The target is the ribonuclease P protein component from Nanchangia anserum, possibly a single domain of it.

Target sequence: MVRGADFTFALRKGRHGGTRHFVVHYATGQSEHRAPLVGFAVPKRQIPLAVDRKRVARRLRHLMREHLGDLEDYSRLVITVKAPAAQASSAELRACLDKGLSKVGIDADPGQAAD

Starting binder sequence: QEEEEEKEFLELLEELAEIAKENGSNSPKLYFILFFLATAFASGIGPNDFDVDFLAPDEEIDEEYIEALKEIIKDKEKAKEVIEKLLQ

Predicted complex (target, then binder):
């Protein structure tokens, strides 16, 4: 049952959460690596200048380090970046990241909307 | 046309993952790189059209794996050679 097709299966069973600044893709149960693995893809079509791409990636990496403890063991997270991220403040990136993570079931810091 | 290219690329990634398992070696970092590539491609990000960065809590992703990612995109035969080298 478990075989090389795990790869396609993981894509189909994974969750994704789109936001203004990026899309979060989260998959569990298909990794042999206990600790979570996180990858960032920064498209040249979205962010043409290399310095901006490197800066966005560094900013997201720093923010995601704060969330590593919220990810399940044996999970993988992929973040694909959109153009608005190049112009976003740190507060905007943080809020958008929290929202994207929440959409895939990672509730690191739920808002107190109890009203 | 693009749908056909996506299918061919995903099939290549599945083939590479199977080669890794069949050789009795299980490289979680290699599997993650393949998953990463499949995710990016399914999201409409073409090969050679993006920068990458990685985060792992216990250790960094070696430059060797990052180079493997780039080679997988370029050429199916090179991808197989690089994957086999990493399974050593």
């Amino acid at each position: 049952m478990v075989r090389g097709a795990d790869f396609t299966f993981a894509l189909r069973k994974g969750r994704h959460g789109g936001t203004r600044h990026f899309v979060v893709h989260y998959a569990t149960g298909q990794s042999e690596h206990r600790a979570p693995l996180v990858g960032f893809a920064v498209p040249k079509r979205q962010i043409p200048l290399a310095v901006d791409r490197k800066r966005v990636a560094r900013r997201l990496r720093h923010l995601m380090r704060e969330h590593l403890g919220d990810l399940e063991d044996y999970s993988r997270l992929v973040i694909t970046v959109k153009a608005p991220a190049a112009q976003a403040s740190s507060a905007e990136l943080r809020a958008c990241l929290d929202k994207g993570l929440s959409k895939v079931g990672i509730d690191a810091d739920p808002g107190q909307a109890a009203d | 046309q693009e749908e056909e290219e996506e299918k061919e690329f995903l099939e290549l990634l599945e083939e590479l993952a199977e080669i890794a398992k069949e050789n009795g070696s299980n490289s979680p970092k290699l599997y993650f790189i393949l998953f990463f590539l499949a995710t990016a491609f399914a999201s409409g990000i073409g090969p050679n059209d993006f920068d990458v960065d990685f985060l792992a809590p216990d250790e960094e992703i070696d430059e060797e794996y990052i180079e493997a990612l780039k080679e997988i995109i370029k050429d199916k035969e090179k991808a197989k050679e690089v994957i086999e080298k990493l399974l050593q």

All structures and outcomes described here are computed predictions, and none has been measured.

Q: The first trial makes the mutation S43E in the binder's second helix. How does it compare with the starting design?

A: Predicted binding is essentially unchanged. Binder S43 hydrogen-bonds to target H25. Glutamate keeps that bond and also lies against target V23, H25 and T80, while binder L13 loses touch with target F7. The gains and losses may cancel. The starting design remains the parent, the best design so far, on which the next trial builds.

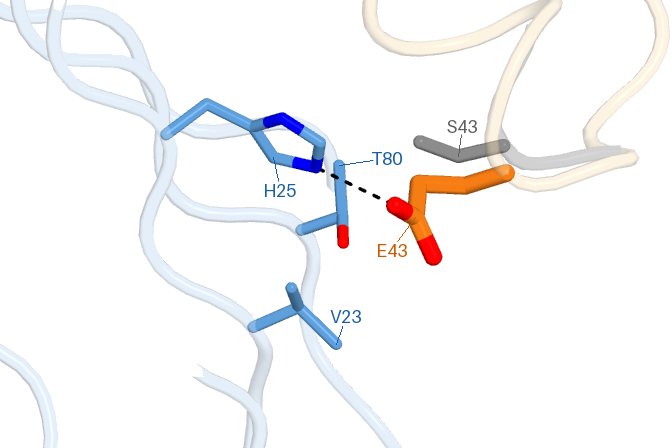
S43E is shown near target V23, H25 and T80, with the old side chain gray, the new one orange and target residues blue. Throughout, dashed lines are the polar contacts of just the one model drawn; a bond that most other predictions lack is treated as absent in the text.

Q: What does L55F, in the binder's strand, do?

A: Computed binding goes down. Binder L55 makes a backbone hydrogen bond with target V38 and nestles among target R61, M64, R65 and L68. The mutant cannot be placed reliably, so its contacts are unknown, but a rigid ring may fit this site less well than leucine. The parent keeps L55.

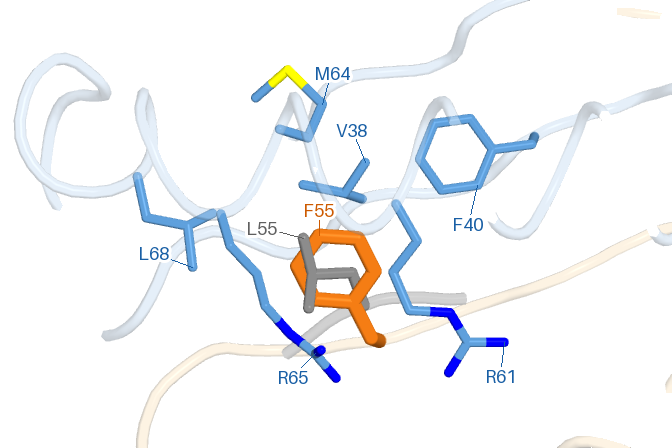
L55F is shown with target V38, R61, M64, R65 and L68.

Q: How does the binder fare with the loop mutation N48D?

A: It is predicted to bind more strongly. Binder N48 makes a backbone hydrogen bond to target K44, whereas aspartate rests against target R45 and forms a salt bridge with it. Nearby, binder D49 and F50 gain contact with target K44 and P43, respectively. A negative charge probably suits this basic target loop. N48D is carried forward.

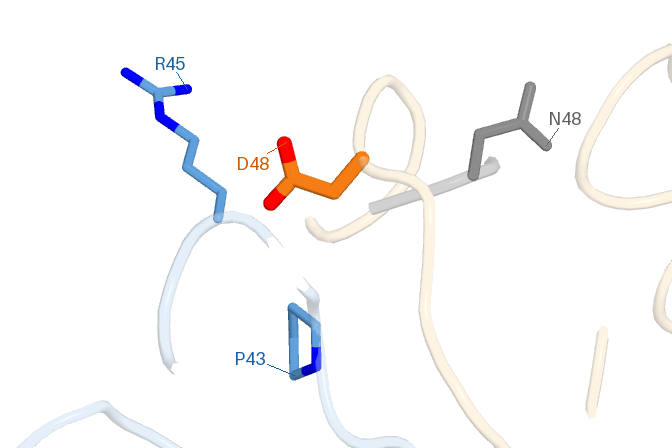
N48D is shown near target P43 and R45, with the old binder laid onto the new pose.

Q: What follows from F41Y, which adds a hydroxyl in the binder's second helix?

A: Predicted binding is improved. Neither ring makes lasting contact with the target, so contacts at this position do not explain the result. A salt bridge appears between binder D51 and target K54, and the effect may be indirect. F41Y joins N48D in the parent.

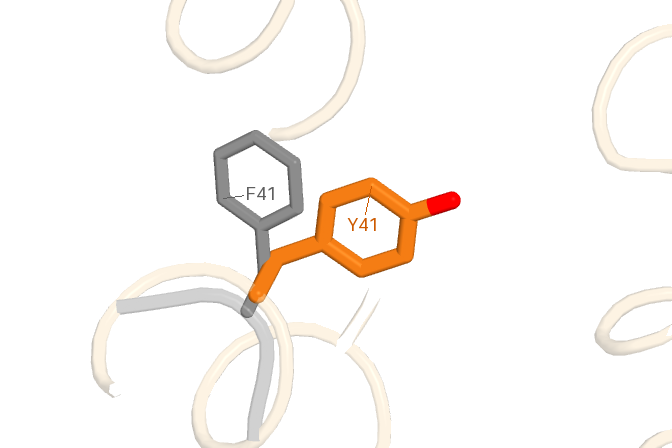
F41Y is shown with no target residue close enough to be drawn.

Q: What happens with F36L, in the same helix?

A: Computed binding drops sharply. Binder F36 lies across target strand residues G39, F40, A41 and V78. Leucine still reaches G39 and V78 but loses F40 and A41. Glycine and alanine leave a flat, exposed patch of sheet, which a broad ring probably covers better. The mutation is dropped.

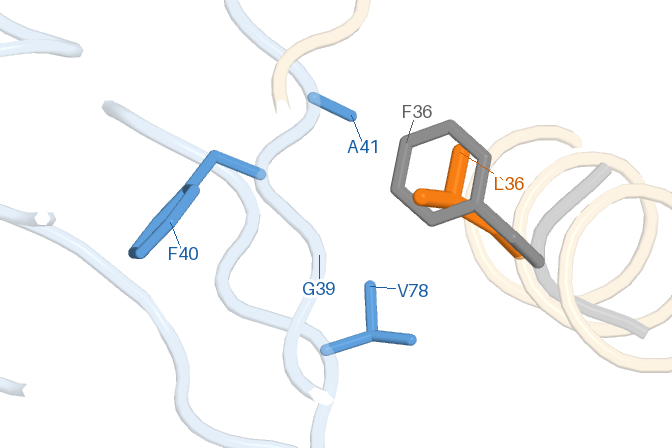
F36L is shown with target G39, F40, A41 and V78.

Q: Where does L55V, in the binder's strand, leave the design?

A: It is predicted to weaken binding greatly. Valine keeps the backbone bond to target V38 and touches target V38, F40, R61 and L68, but loses target M64 and R65. The salt bridge from binder D48 to target R45 also disappears. With phenylalanine faring poorly too, the site seems to favor leucine's particular reach and shape. The parent stands.

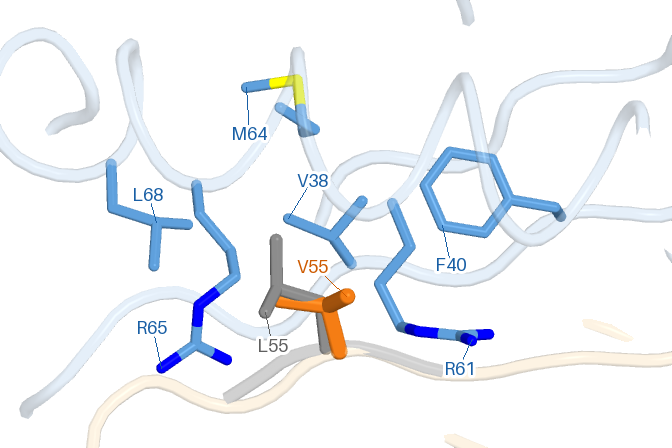
L55V is shown among target V38, F40, R61, M64, R65 and L68.

Q: Y31E swaps a ring for an acid in the binder's second helix. What is the result?

A: Computed binding goes up. Tyrosine and glutamate both touch target F7, so the ring appears dispensable. Elsewhere, binder K29 gains contact with target L37, and binder E14 moves against target D6 despite their like charges. An extra acid may suit this arginine-rich target, but E31 forms no salt bridge and the contacts give no clear explanation. The parent now carries Y31E, F41Y and N48D.

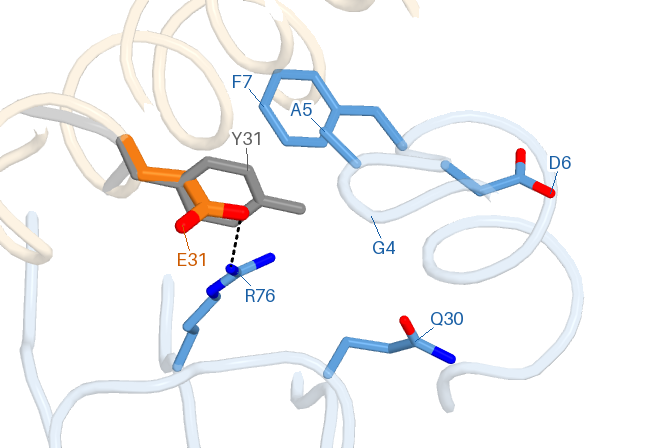
Y31E is shown near target D6, F7 and R76.

Q: How does S43E behave in this parent?

A: Predicted binding is greatly reduced. Here binder S43 only grazes target H25 and T80. Glutamate again lies against target V23, H25 and T80 and hydrogen-bonds to H25, and binder L13 again loses target F7. These contacts resemble those of the first trial and do not explain the different outcome, which suggests that the rest of the binder matters. S43 stays.

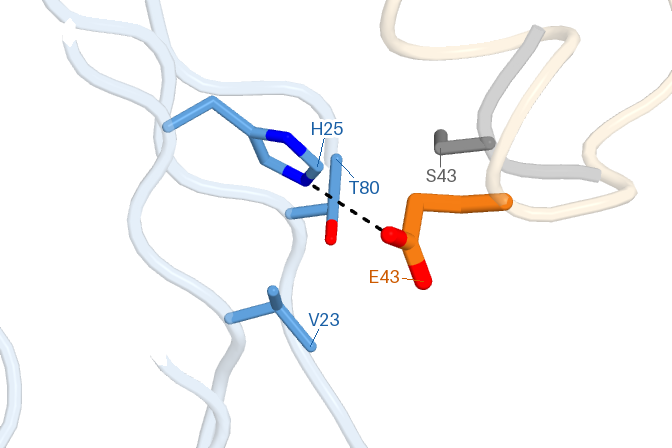
S43E is shown beside target V23, H25 and T80.

Q: And what does L55V do with Y31E present?

A: Computed binding again falls a long way. Valine holds the backbone bond to target V38 and touches target V38, F40, R61 and R65, this time losing target M64 and L68. Both valine trials lose M64, so leucine's reach to that target helix may be what counts. The mutation is not kept.

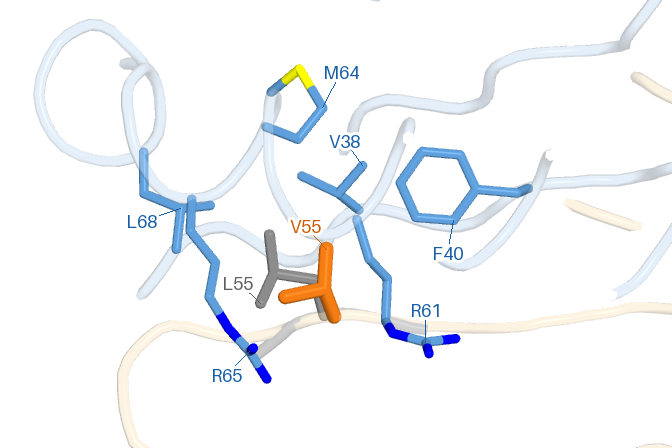
L55V is shown with target V38, F40, R61, M64, R65 and L68.

Q: What is the effect of A42E, in the binder's second helix?

A: The mutation is predicted to weaken binding severely. Binder A42 just brushes target L11, while glutamate finds no stable partner. Binder E14 also loses its hydrogen bond to the backbone of target F7. A larger, charged side chain may be awkward beside the hydrophobic L11, though the contacts reveal little. Alanine is retained.

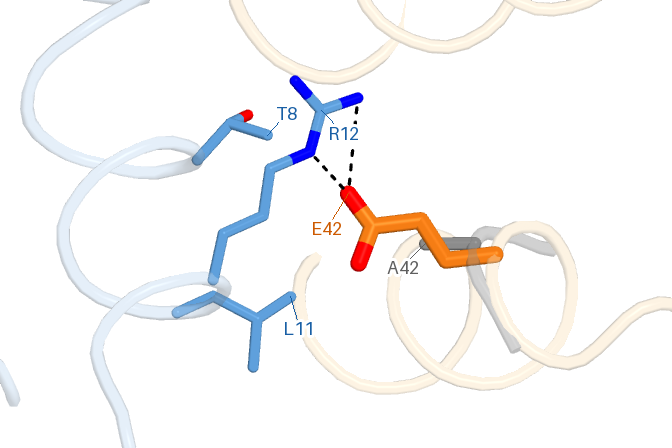
A42E is shown near target T8, L11 and R12.

Q: What comes of F50V, in the binder's strand?

A: Predicted binding is much reduced. Binder F50 rests on target A41 and P43. Valine touches both and adds target V42, so the list of neighbors does not account for the drop. A small, branched side chain may cover this surface less fully than a ring. The parent keeps F50.

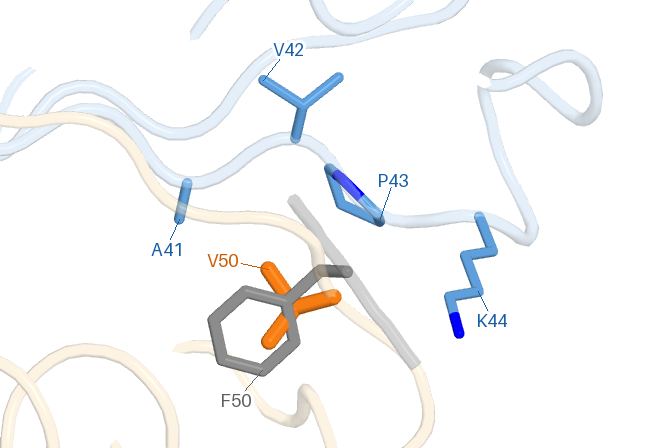
F50V is shown with target A41, V42, P43 and K44.

Q: K21E reverses a charge in the binder's first helix. How does the design respond?

A: Computed binding goes down steeply. In the parent, binder K21 makes only glancing contact with target G4 and E32, and glutamate makes none that lasts. Binder P28 loses target E32, and binder E14 loses a hydrogen bond to target T8. Repulsion from target E32 is a plausible cause, so added acid need not help everywhere on a basic target. K21 remains.

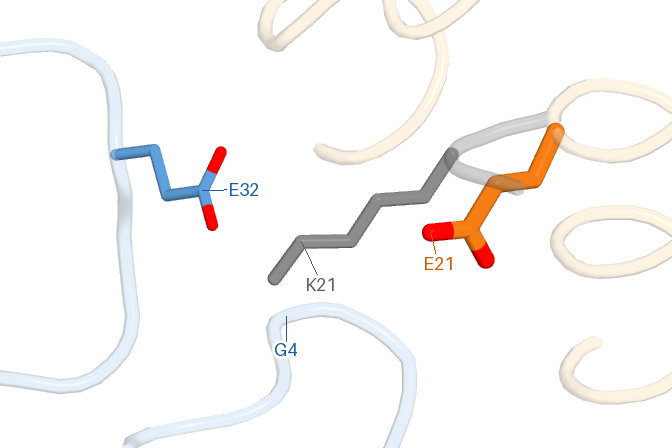
K21E is shown near target G4 and E32.

Q: How does F32L, in the binder's second helix, turn out?

A: Binding is predicted to be far weaker. Binder F32 spreads over target L37, V38, G39 and R76, and leucine keeps only L37. As with binder F36, a flat ring seems well matched to the open sheet around target G39. The parent is unchanged.

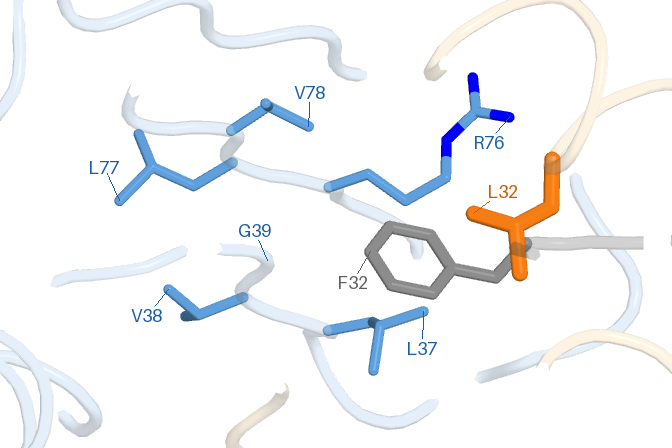
F32L is shown with target L37, V38, G39 and R76.

Q: What does trimming the same helix with T39A do?

A: Predicted binding is reduced. Binder T39 touches target L11, H25 and V78, and alanine keeps H25 and V78 but loses L11. Binder A38 picks up that contact, apparently without making up the difference. Threonine probably fills the space between the target's helix and sheet better, and it is kept.

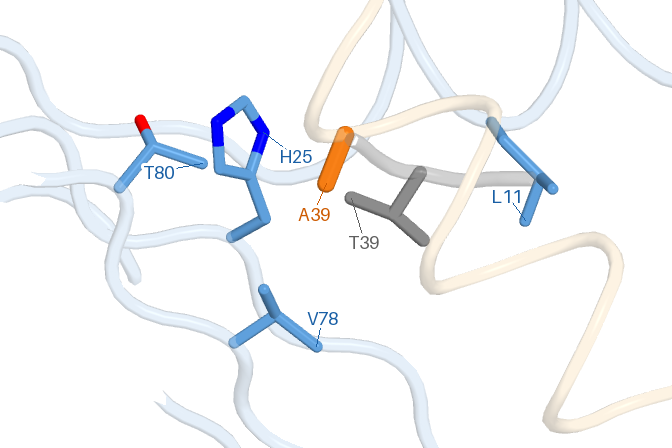
T39A is shown with target L11, H25, V78 and T80.

Q: How does the binder do with F32V?

A: Computed binding falls markedly. No dependable arrangement of the complex emerges, so valine's contacts cannot be compared with those of binder F32 on target L37, V38, G39 and R76. Like leucine, valine may lack the shape to cover this patch, and it is also less favorable in a helix. The mutation is set aside.

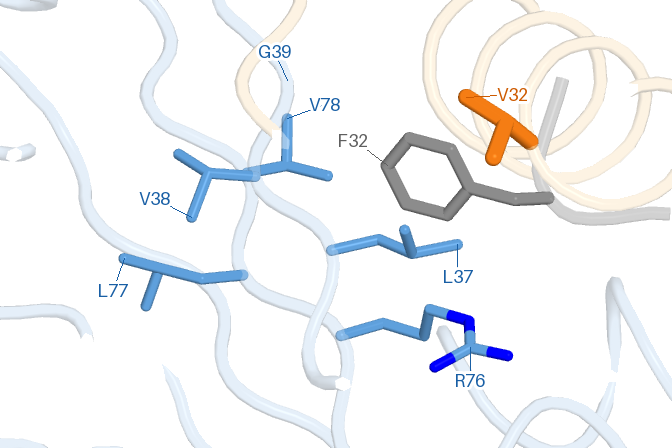
F32V is shown near target L37, V38, G39 and R76.

Q: And what about F32Y, which adds a hydroxyl to the ring?

A: It is predicted to weaken binding substantially. The binder's placement is again too uncertain for contacts to be read. The hydroxyl might crowd the site or be buried without a partner. Taken with leucine and valine, this suggests a need for phenylalanine's exact shape and nonpolar surface, since aromatic character alone is not enough. F32 stays in the parent.

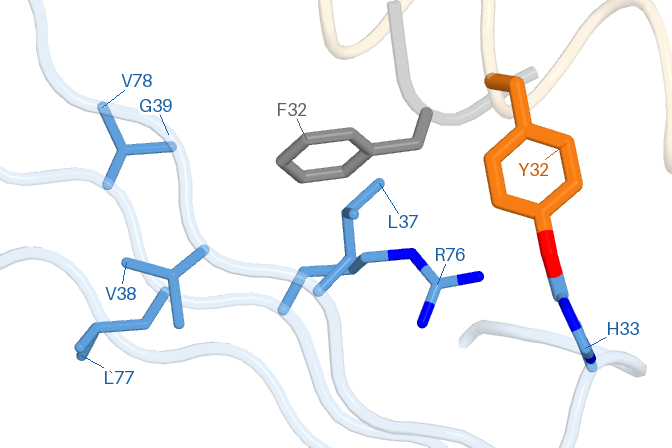
F32Y is shown near target H33, L37, V38, G39 and R76.

Q: What happens when the binder's strand takes F50M?

A: Computed binding goes down, though less than with valine. Methionine keeps target A41 but loses target P43, and binder D48 no longer rests against target R45. Its length may replace some of the ring's bulk, but neither substitute offers a flat face to the target's proline. The mutation is not carried forward.

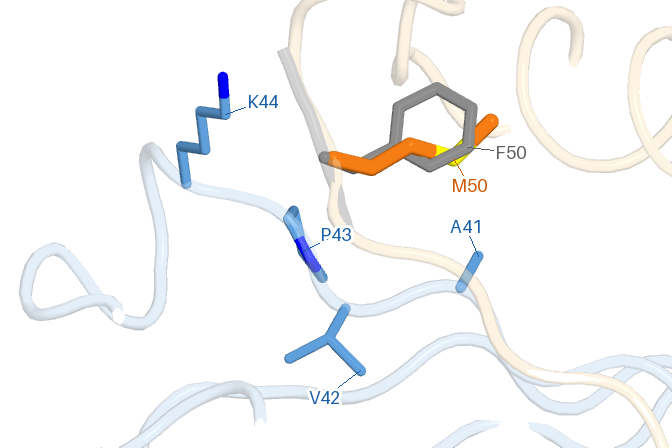
F50M is shown with target A41, V42, P43 and K44.

The best design overall carries Y31E, F41Y and N48D. Its predicted binding is far stronger than that of the starting design, and its interface is modelled with confidence.

Final binder sequence: QEEEEEKEFLELLEELAEIAKENGSNSPKLEFILFFLATAYASGIGPDDFDVDFLAPDEEIDEEYIEALKEIIKDKEKAKEVIEKLLQ

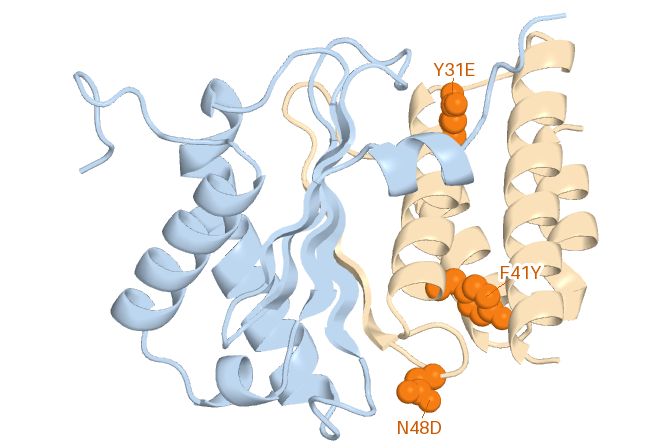
The whole final complex is shown with the target pale blue, the binder pale orange and the side chains that differ from the start as orange spheres.

Against this target, the predictions favor a binder that lays a helix across the exposed sheet and pairs a strand with its edge. The helix needs phenylalanine at binder positions 32 and 36, on either side of target G39, and does better with threonine than alanine at 39. Binder L13, L34 and F35 gather around target F7, though these positions are untested.

Binder D49, D51, D53 and L55 make backbone bonds to target K44, V42, F40 and V38, respectively. Along that stretch, the predictions favor phenylalanine at binder position 50, against target A41 and P43, and leucine at 55, reaching target M64. They also favor aspartate at binder position 48, beside target R45, and, for less clear reasons, glutamate at 31 and tyrosine at 41.

The changes to avoid, by the same predictions, are smaller or aliphatic replacements for binder F32, F36 and F50, tyrosine at 32, valine or phenylalanine at 55, and glutamate at 21, 42 or, in the final design, 43.